The target is the phage gp6-like head-tail connector protein from Salinisphaera.

Target sequence: MAEIITAEEAKEHLRLDDDDTAWLTMALPPVRNAIVLWCGSESRLHDADGDLHECVRLAALVELSRQYIQREGPQQKNQVDWFMQGYSLGPGATALLQPLRKPTVA

Starting nanobody, numbered sequentially along the chain: QVQLVESGGGLVQAGGSLKVSCAASGRGVILWFMAWFRQAPGKEREFVSGIYDDGRTYYADSVKGRFTISRDNTKNTVSLQMDSLKPEDTAVYYCAAIAASRTGRGGLLLELYWGQGTQVTVSS

The two are predicted to dock like this:
Amino acid sequence: MAEIITAEEAKEHLRLDDDDTAWLTMALPPVRNAIVLWCGSESRLHDADGDLHECVRLAALVELSRQYIQREGPQQKNQVDWFMQGYSLGPGATALLQPLRKPTVA
Amino acid sequence: QVQLVESGGGLVQAGGSLKVSCAASGRGVILWFMAWFRQAPGKEREFVSGIYDDGRTYYADSVKGRFTISRDNTKNTVSLQMDSLKPEDTAVYYCAAIAASRTGRGGLLLELYWGQGTQVTVSS
Repeated sequence: MAEIITAEEAKEHLRLDDDDTAWLTMALPPVRNAIVLWCGSESRLHDADGDLHECVRLAALVELSRQYIQREGPQQKNQVDWFMQGYSLGPGATALLQPLRKPTVA
Repeated sequence: QVQLVESGGGLVQAGGSLKVSCAASGRGVILWFMAWFRQAPGKEREFVSGIYDDGRTYYADSVKGRFTISRDNTKNTVSLQMDSLKPEDTAVYYCAAIAASRTGRGGLLLELYWGQGTQVTVSS
């Protein structure tokens, strides 16, 4: 399972601190899974050379920043619900991923 | 919030060059990432190139070696120099920016903004 971004890389980009590493470790798998489902398959995340499309990394960061803010709100004790309830990507992430989405097949 | 205005599009012969620019305006925001996407008629929008505020750049394979992205952080502008243009490069080119703002704990919220696009046409 190739990682889109590590918890440490995400911490650096989002300017979070060491206290947030545990949260990032738990949040990254559902974000990654939602990105794969949005695009249609894991192979769509990488170019022909096997390198991750930068828009995938950007989408993960945009989405993690959105989820991090929701973590601080009244929904904080319901962290399991977004993880278990078929979590879906927000509009910033989906806009970045749109070029990679698998075309709909009739 | 953030407004993005593209300029510099036009008609150019195959093999020629063109530079498109995008100016960003908005109070109190840091433009963490700026990018160009393009969309040809009847095709899906595609990523072309992007640049972080620290200068790191990324290019789609189809333009690598032909296009050069640059930014001026003091003017909040991003430019795309397009050399060795091909008819396949014909598209509306959209500027995009990811603005960063601080959260209550000092972390960043990243928000995506789009320009209205500028037409680039490459004739045979």

All structures and binding effects described here are predicted by computation, and none has been measured.

The first variant, G107P in CDR3, is predicted to destabilize the complex, so the starting design remains the baseline, the best design so far. Gly107 only grazes target Leu14, Arg15 and Leu16, whereas proline rests against target Leu16 and Tyr68. The neighbouring binder residue, Leu108, gains a backbone hydrogen bond to target Ser65 but stops packing against target Leu14. The rigid ring may therefore make its contacts at the expense of the loop's fit.

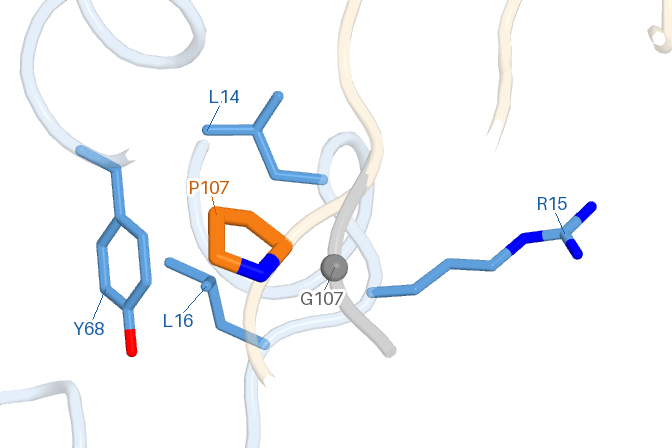
G107P is shown with target Leu14, Arg15, Leu16 and Tyr68, with the old residue in gray, the new one in orange and the target residues in blue. In every panel, a dashed line is a polar contact in that particular model; only those that persist from model to model count as bonds in the text.

With L110F/L112I in CDR3, computed binding is essentially unchanged, and the pair is not kept. Phe110 reproduces the leucine's contacts with target Leu14, Leu61, Val62 and Ser65, including the backbone hydrogen bond to Ser65. Ile112 keeps target Leu96 and adds Gly92, while binder Trp114 meets target Ala95. These largely nonpolar surfaces seem to accept other hydrophobic shapes without a net gain.

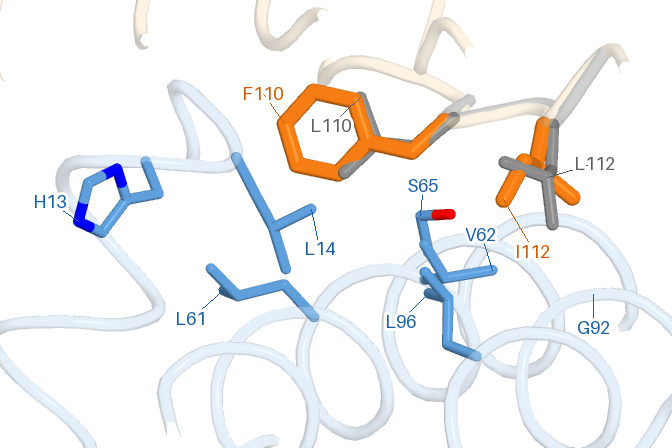
L110F/L112I is shown with target His13, Leu14, Leu61, Val62, Ser65, Gly92 and Leu96.

Y58V in CDR2 is predicted to stabilize the complex and becomes the baseline. Valine lies against target Glu54 as tyrosine does, but binder Arg56 now forms a salt bridge with that glutamate. The benefit may be indirect, with the smaller side chain leaving room for the opposite charges to meet.

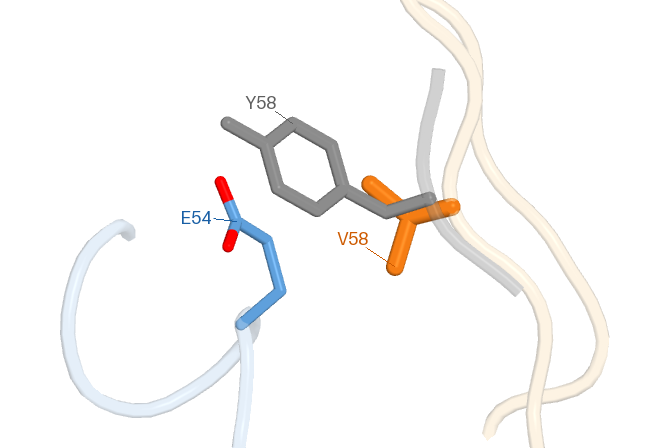
Y58V is shown beside target Glu54.

L110Y weakens the modelled interaction, so the leucine stays. Tyrosine retains the contacts with target Leu14, Leu61, Val62 and Ser65, and also packs against target His13 and hydrogen bonds to its backbone. The contacts alone do not explain the loss. Since phenylalanine is tolerated alongside L112I, the likelier cause is the hydroxyl, which may cost more to bury than its hydrogen bond repays.

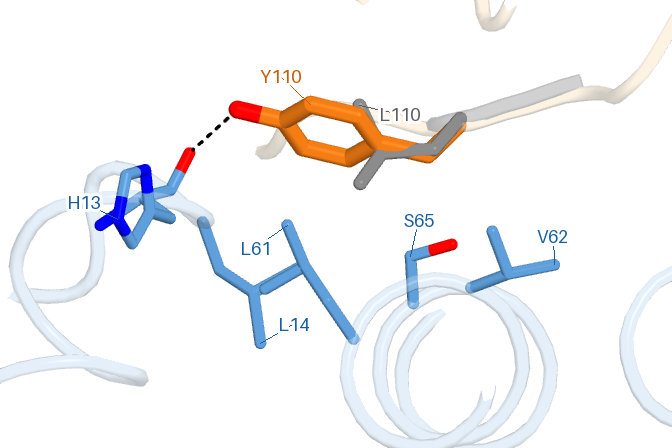
L110Y is shown with target His13, Leu14, Leu61, Val62 and Ser65.

For Y52F/L108D, computed binding goes down sharply, and the baseline holds. In CDR2, Phe52 still touches target Glu54 and Leu58 but lacks the hydroxyl that bonds to Glu54. In CDR3, Asp108 preserves the backbone pairing with target Leu14 and the packing against Leu14 and Arg15, and adds a salt bridge to Arg15. The lost hydrogen bond, a carboxylate placed against a nonpolar residue, or both may outweigh that bridge.

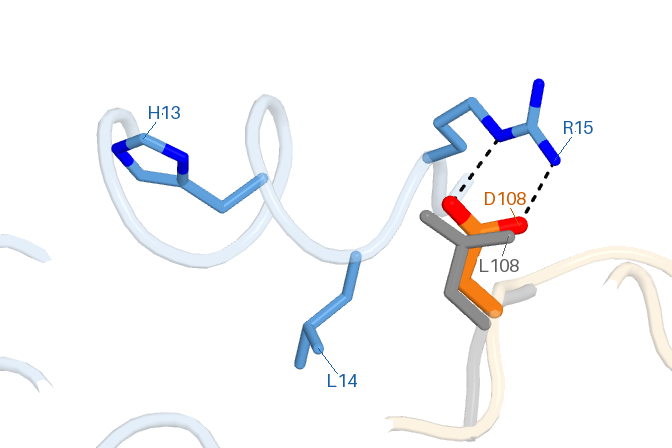
L108D is shown with target His13, Leu14 and Arg15.

I30T/R102P makes the modelled interaction stronger, and both substitutions join the baseline. Position 30 in CDR1 has no persistent target contact with either side chain. In CDR3, Arg102 sits near the likewise positive target Arg15, and proline removes that charge without making a lasting contact of its own. Relief of repulsion is a plausible reason, although loop stiffening or an effect of Thr30 cannot be excluded.

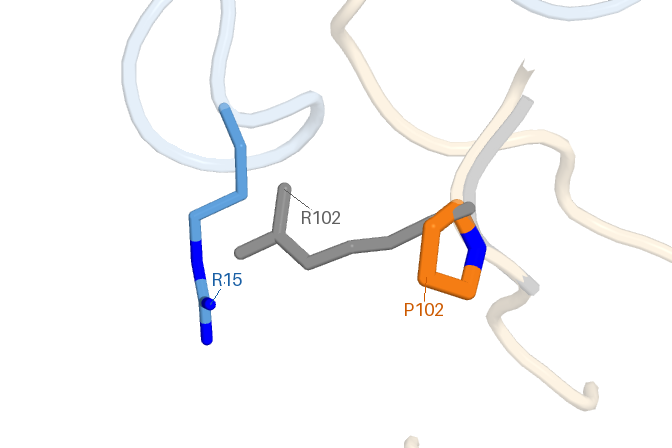
R102P is shown near target Arg15.

The CDR3 pair R105K/G106I is predicted to destabilize the complex and is set aside. Arg105 leans on target Glu72, though it is also near the positive target Arg71, whereas lysine scarcely reaches Glu72. Ile106 contacts target Leu16, where glycine has no steady partner. The new packing may be too little to offset the loss of the arginine's contact or the glycine's flexibility.

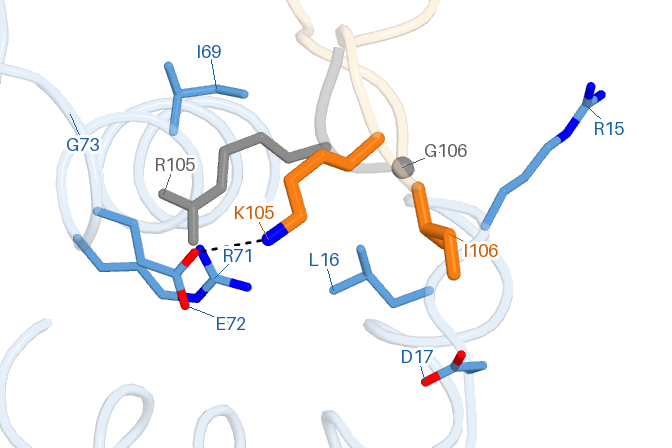
R105K/G106I is shown with target residues including Leu16, Ile69, Arg71 and Glu72.

E111Y, also in CDR3, greatly weakens the modelled interaction, so Glu111 is retained. Neither side chain touches the target consistently, and the contacts offer no explanation. The glutamate might instead support the loop's conformation or the binder's charge balance.

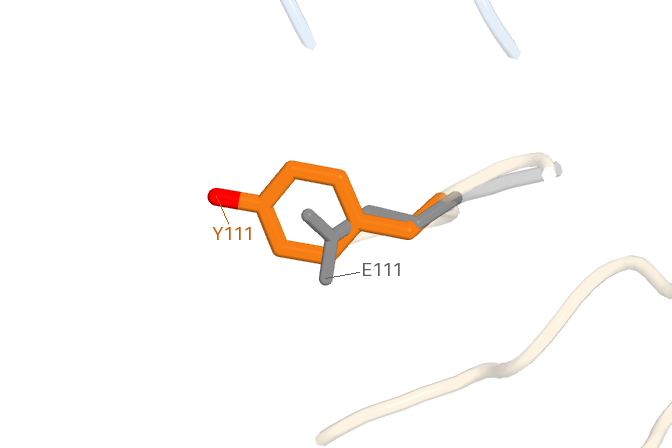
E111Y is shown with no target residue close enough to be drawn.

After L109I in CDR3, computed binding falls steeply, and the baseline is unchanged. Leu109 lies across target Ser65 and Ile69, but isoleucine keeps only Ile69. Binder Thr103 also loses its contact with target Ile69, although the backbone of binder Leu108 gains a hydrogen bond to target Ser65. Because leucine and isoleucine are isomers, the result points to shape: branching next to the backbone may shift the loop on the target helix.

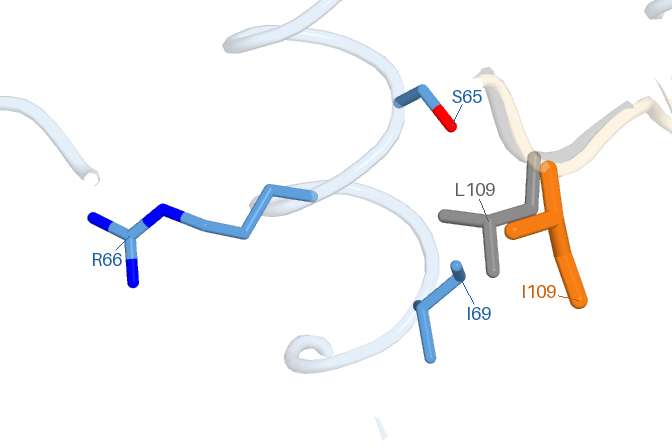
L109I is shown with target Ser65, Arg66 and Ile69.

G107P, now made on the baseline carrying I30T/Y58V/R102P, is predicted to destabilize the complex severely and is again dropped. Proline once more replaces the glycine's glancing contacts with packing against target Leu16 and Tyr68, and binder Leu108 gains the backbone bond to target Ser65. This time binder Leu109 loses contact with that serine, and binder Arg105 is no longer close to target Arg71. The resemblance to L109I suggests that the seating of Leu109 matters more than the added contacts.

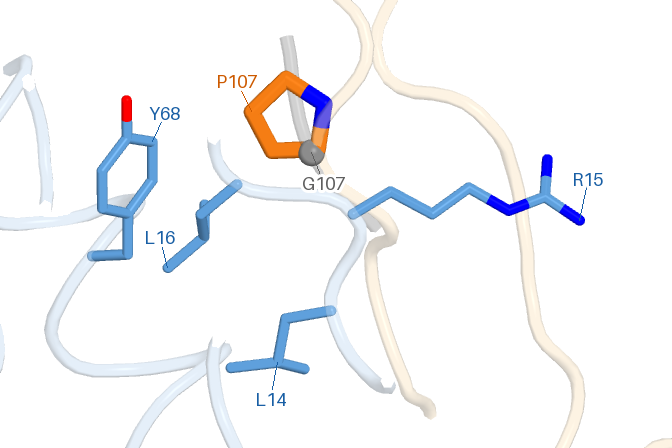
G107P is shown with target Leu14, Arg15, Leu16 and Tyr68.

With W32F/G104S, computed binding goes up, giving a new baseline. In CDR1, Phe32 keeps the tryptophan's contacts with target His13 and Leu61 but gives up Leu58. Position 104 in CDR3 has no steady target contact before or after, yet the adjacent Arg105 now hydrogen bonds to the backbone of target Ile69 and, through its own backbone, to target Arg71. Serine may favor a loop shape that presents the arginine well, or the smaller ring may fit better; this variant cannot separate the two.

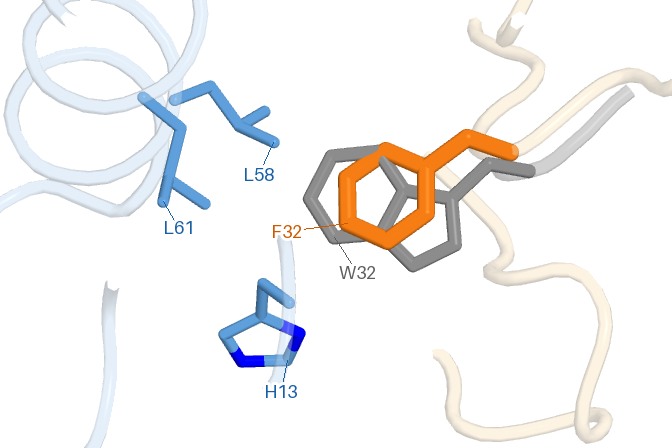
W32F is shown with target His13, Leu58 and Leu61.

Y52S/L110V leaves the modelled interaction far weaker and is not adopted. The binder cannot be placed reliably on the target, so the new contacts are unknown. In the baseline, Tyr52 bonds to target Glu54 and covers Leu58, while Leu110 sits among target Leu14, Leu61, Val62 and Ser65. Shortening both side chains plausibly removes support from separate parts of the interface.

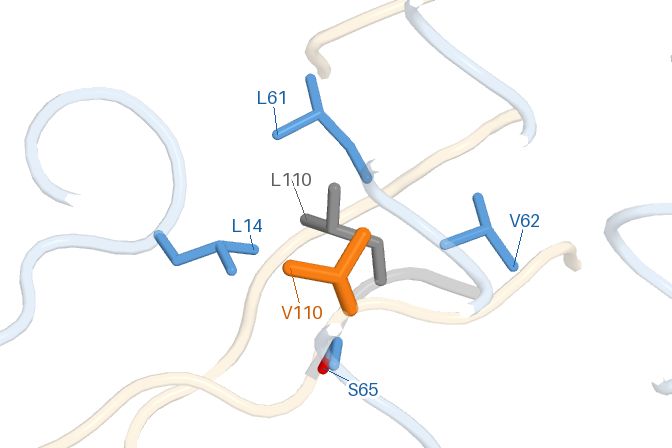
L110V is shown with target Leu14, Leu61, Val62 and Ser65.

R56Y/L109H lowers computed binding, and the baseline stands. Tyr56 forfeits the arginine's salt bridge to target Glu54 and finds no lasting replacement. His109 keeps target Ile69 but not Ser65, and binder Arg105 loses its backbone bond to target Arg71. Either substitution could be responsible, although the change at position 109 echoes L109I.

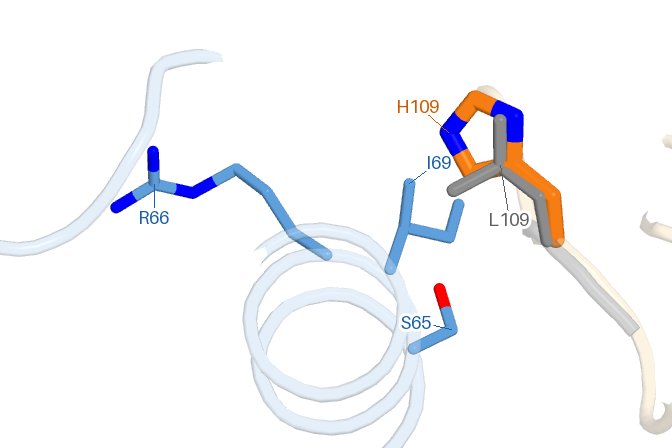
L109H is shown with target Ser65, Arg66 and Ile69.

For R56K/L108R, the modelled interaction is about as strong as before, and neither substitution is carried forward. Lys56 only brushes target Glu54, in place of a salt bridge. Arg108 preserves the leucine's packing and its backbone pairing with target Leu14, and adds a hydrogen bond to the backbone of target His13, but brings positive charge near target Arg15. These gains and losses may cancel, or each may be small.

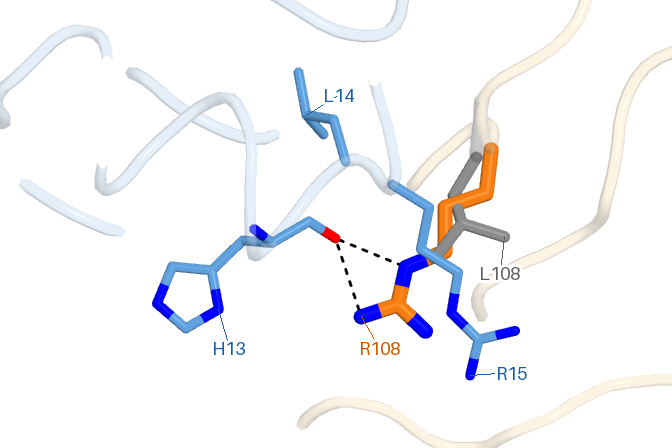
L108R is shown with target His13, Leu14 and Arg15.

R105N/G106V is predicted to destabilize the complex and is discarded. By this stage Arg105 hydrogen bonds with target Ile69 and Arg71 and forms a salt bridge with Glu72, whereas the shorter, neutral asparagine holds no steady contact. Val106 packs against target Leu16, replacing the glycine's faint touch on target Tyr68. As with R105K/G106I, reaching Leu16 does not appear to compensate for replacing the arginine and glycine together.

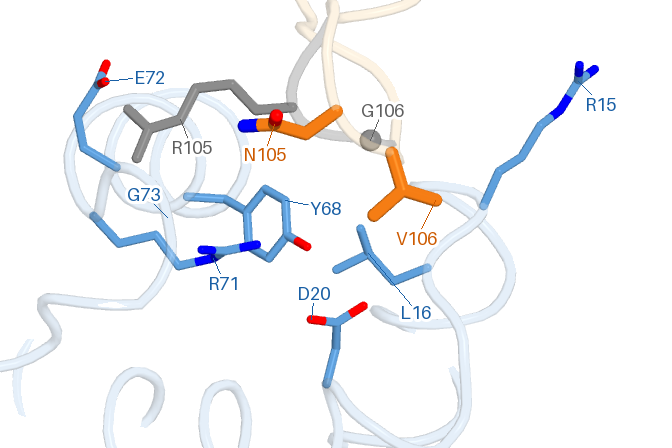
R105N/G106V is shown with target residues including Leu16, Tyr68, Arg71 and Glu72.

F32Y leaves computed binding roughly level, so Phe32 remains. Tyrosine exchanges packing against target His13 and Leu61 for a hydrogen bond to His13, and the salt bridge between binder Arg56 and target Glu54 disappears. The new polar contact may approximately balance what is lost.

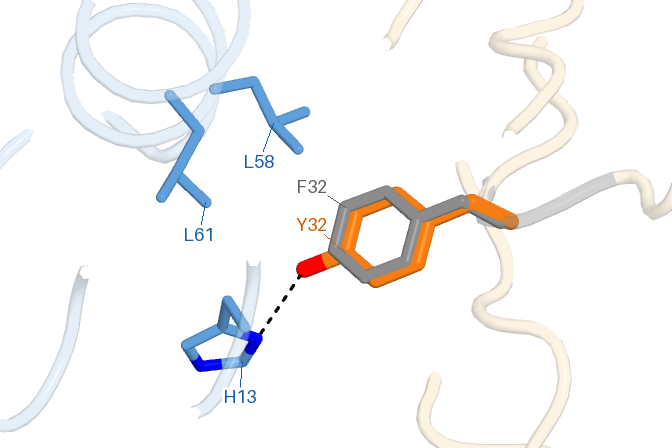
F32Y is shown with target His13, Leu58 and Leu61.

L112P in CDR3 has no clear effect on the predicted stability of the complex and is not kept. Leucine contacts target Gly92 and Leu96, while proline contacts target Val62 and Gly92, and binder Ile98 takes over the contact with Leu96. This redistribution may leave the hydrophobic surface similarly well covered.

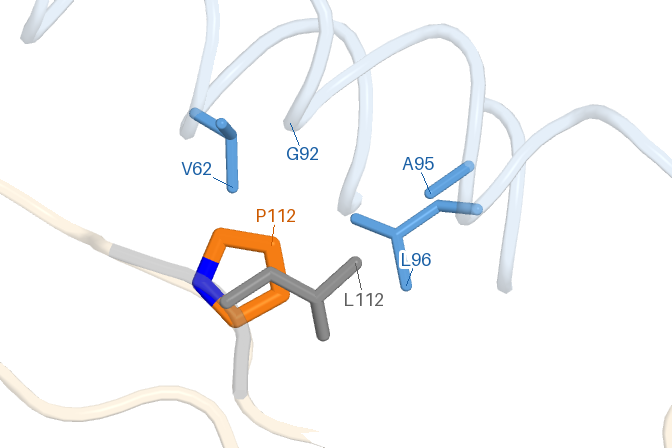
L112P is shown with target Val62, Gly92, Ala95 and Leu96.

The best design overall carries I30T/W32F/Y58V/R102P/G104S. Its computed binding is far stronger than that of the starting nanobody, and its interface is predicted with confidence.

Final sequence: QVQLVESGGGLVQAGGSLKVSCAASGRGVTLFFMAWFRQAPGKEREFVSGIYDDGRTVYADSVKGRFTISRDNTKNTVSLQMDSLKPEDTAVYYCAAIAASPTSRGGLLLELYWGQGTQVTVSS

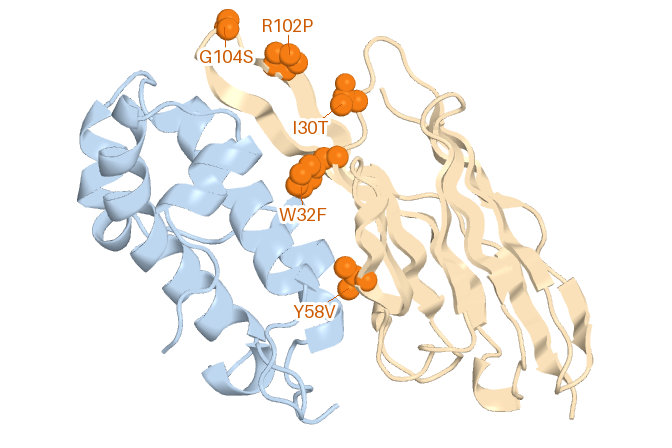
The final complex is shown with the target in pale blue, the binder in pale orange and the side chains that differ from the start as orange spheres.

The predictions favor a binder that covers the target's helical face with hydrophobic side chains of suitable shape. Binder Leu110 occupies the patch formed by target Leu14, Leu61, Val62 and Ser65, where phenylalanine also seems acceptable. Binder Leu109 spans target Ser65 and Ile69, and the backbone at position 108 pairs with target Leu14. Binder Phe32 covers target His13 and Leu61, though tyrosine serves about equally, and position 112 tolerates several nonpolar residues. Further packing comes from binder Phe33, Phe37, Phe47, Ile98, Thr103 and Trp114, none of which is tested by substitution.

Around this core, the favored designs meet the target's acidic residues with donors and positive charges. Binder Tyr52 and Arg56 engage target Glu54, helped by a compact valine at position 58, and binder Arg105 reaches target Glu72. The predictions also favor I30T/R102P, which removes a positive charge near target Arg15, and W32F/G104S, each supported only as a pair. They argue against proline at binder position 107, isoleucine at 109 and tyrosine at 110 or 111. Less directly, they argue against replacing Tyr52, placing aspartate at 108, or exchanging Arg105 and Gly106 together. An added hydrogen bond or contact does not by itself raise computed binding, and preserving the fit of CDR3 appears to matter more.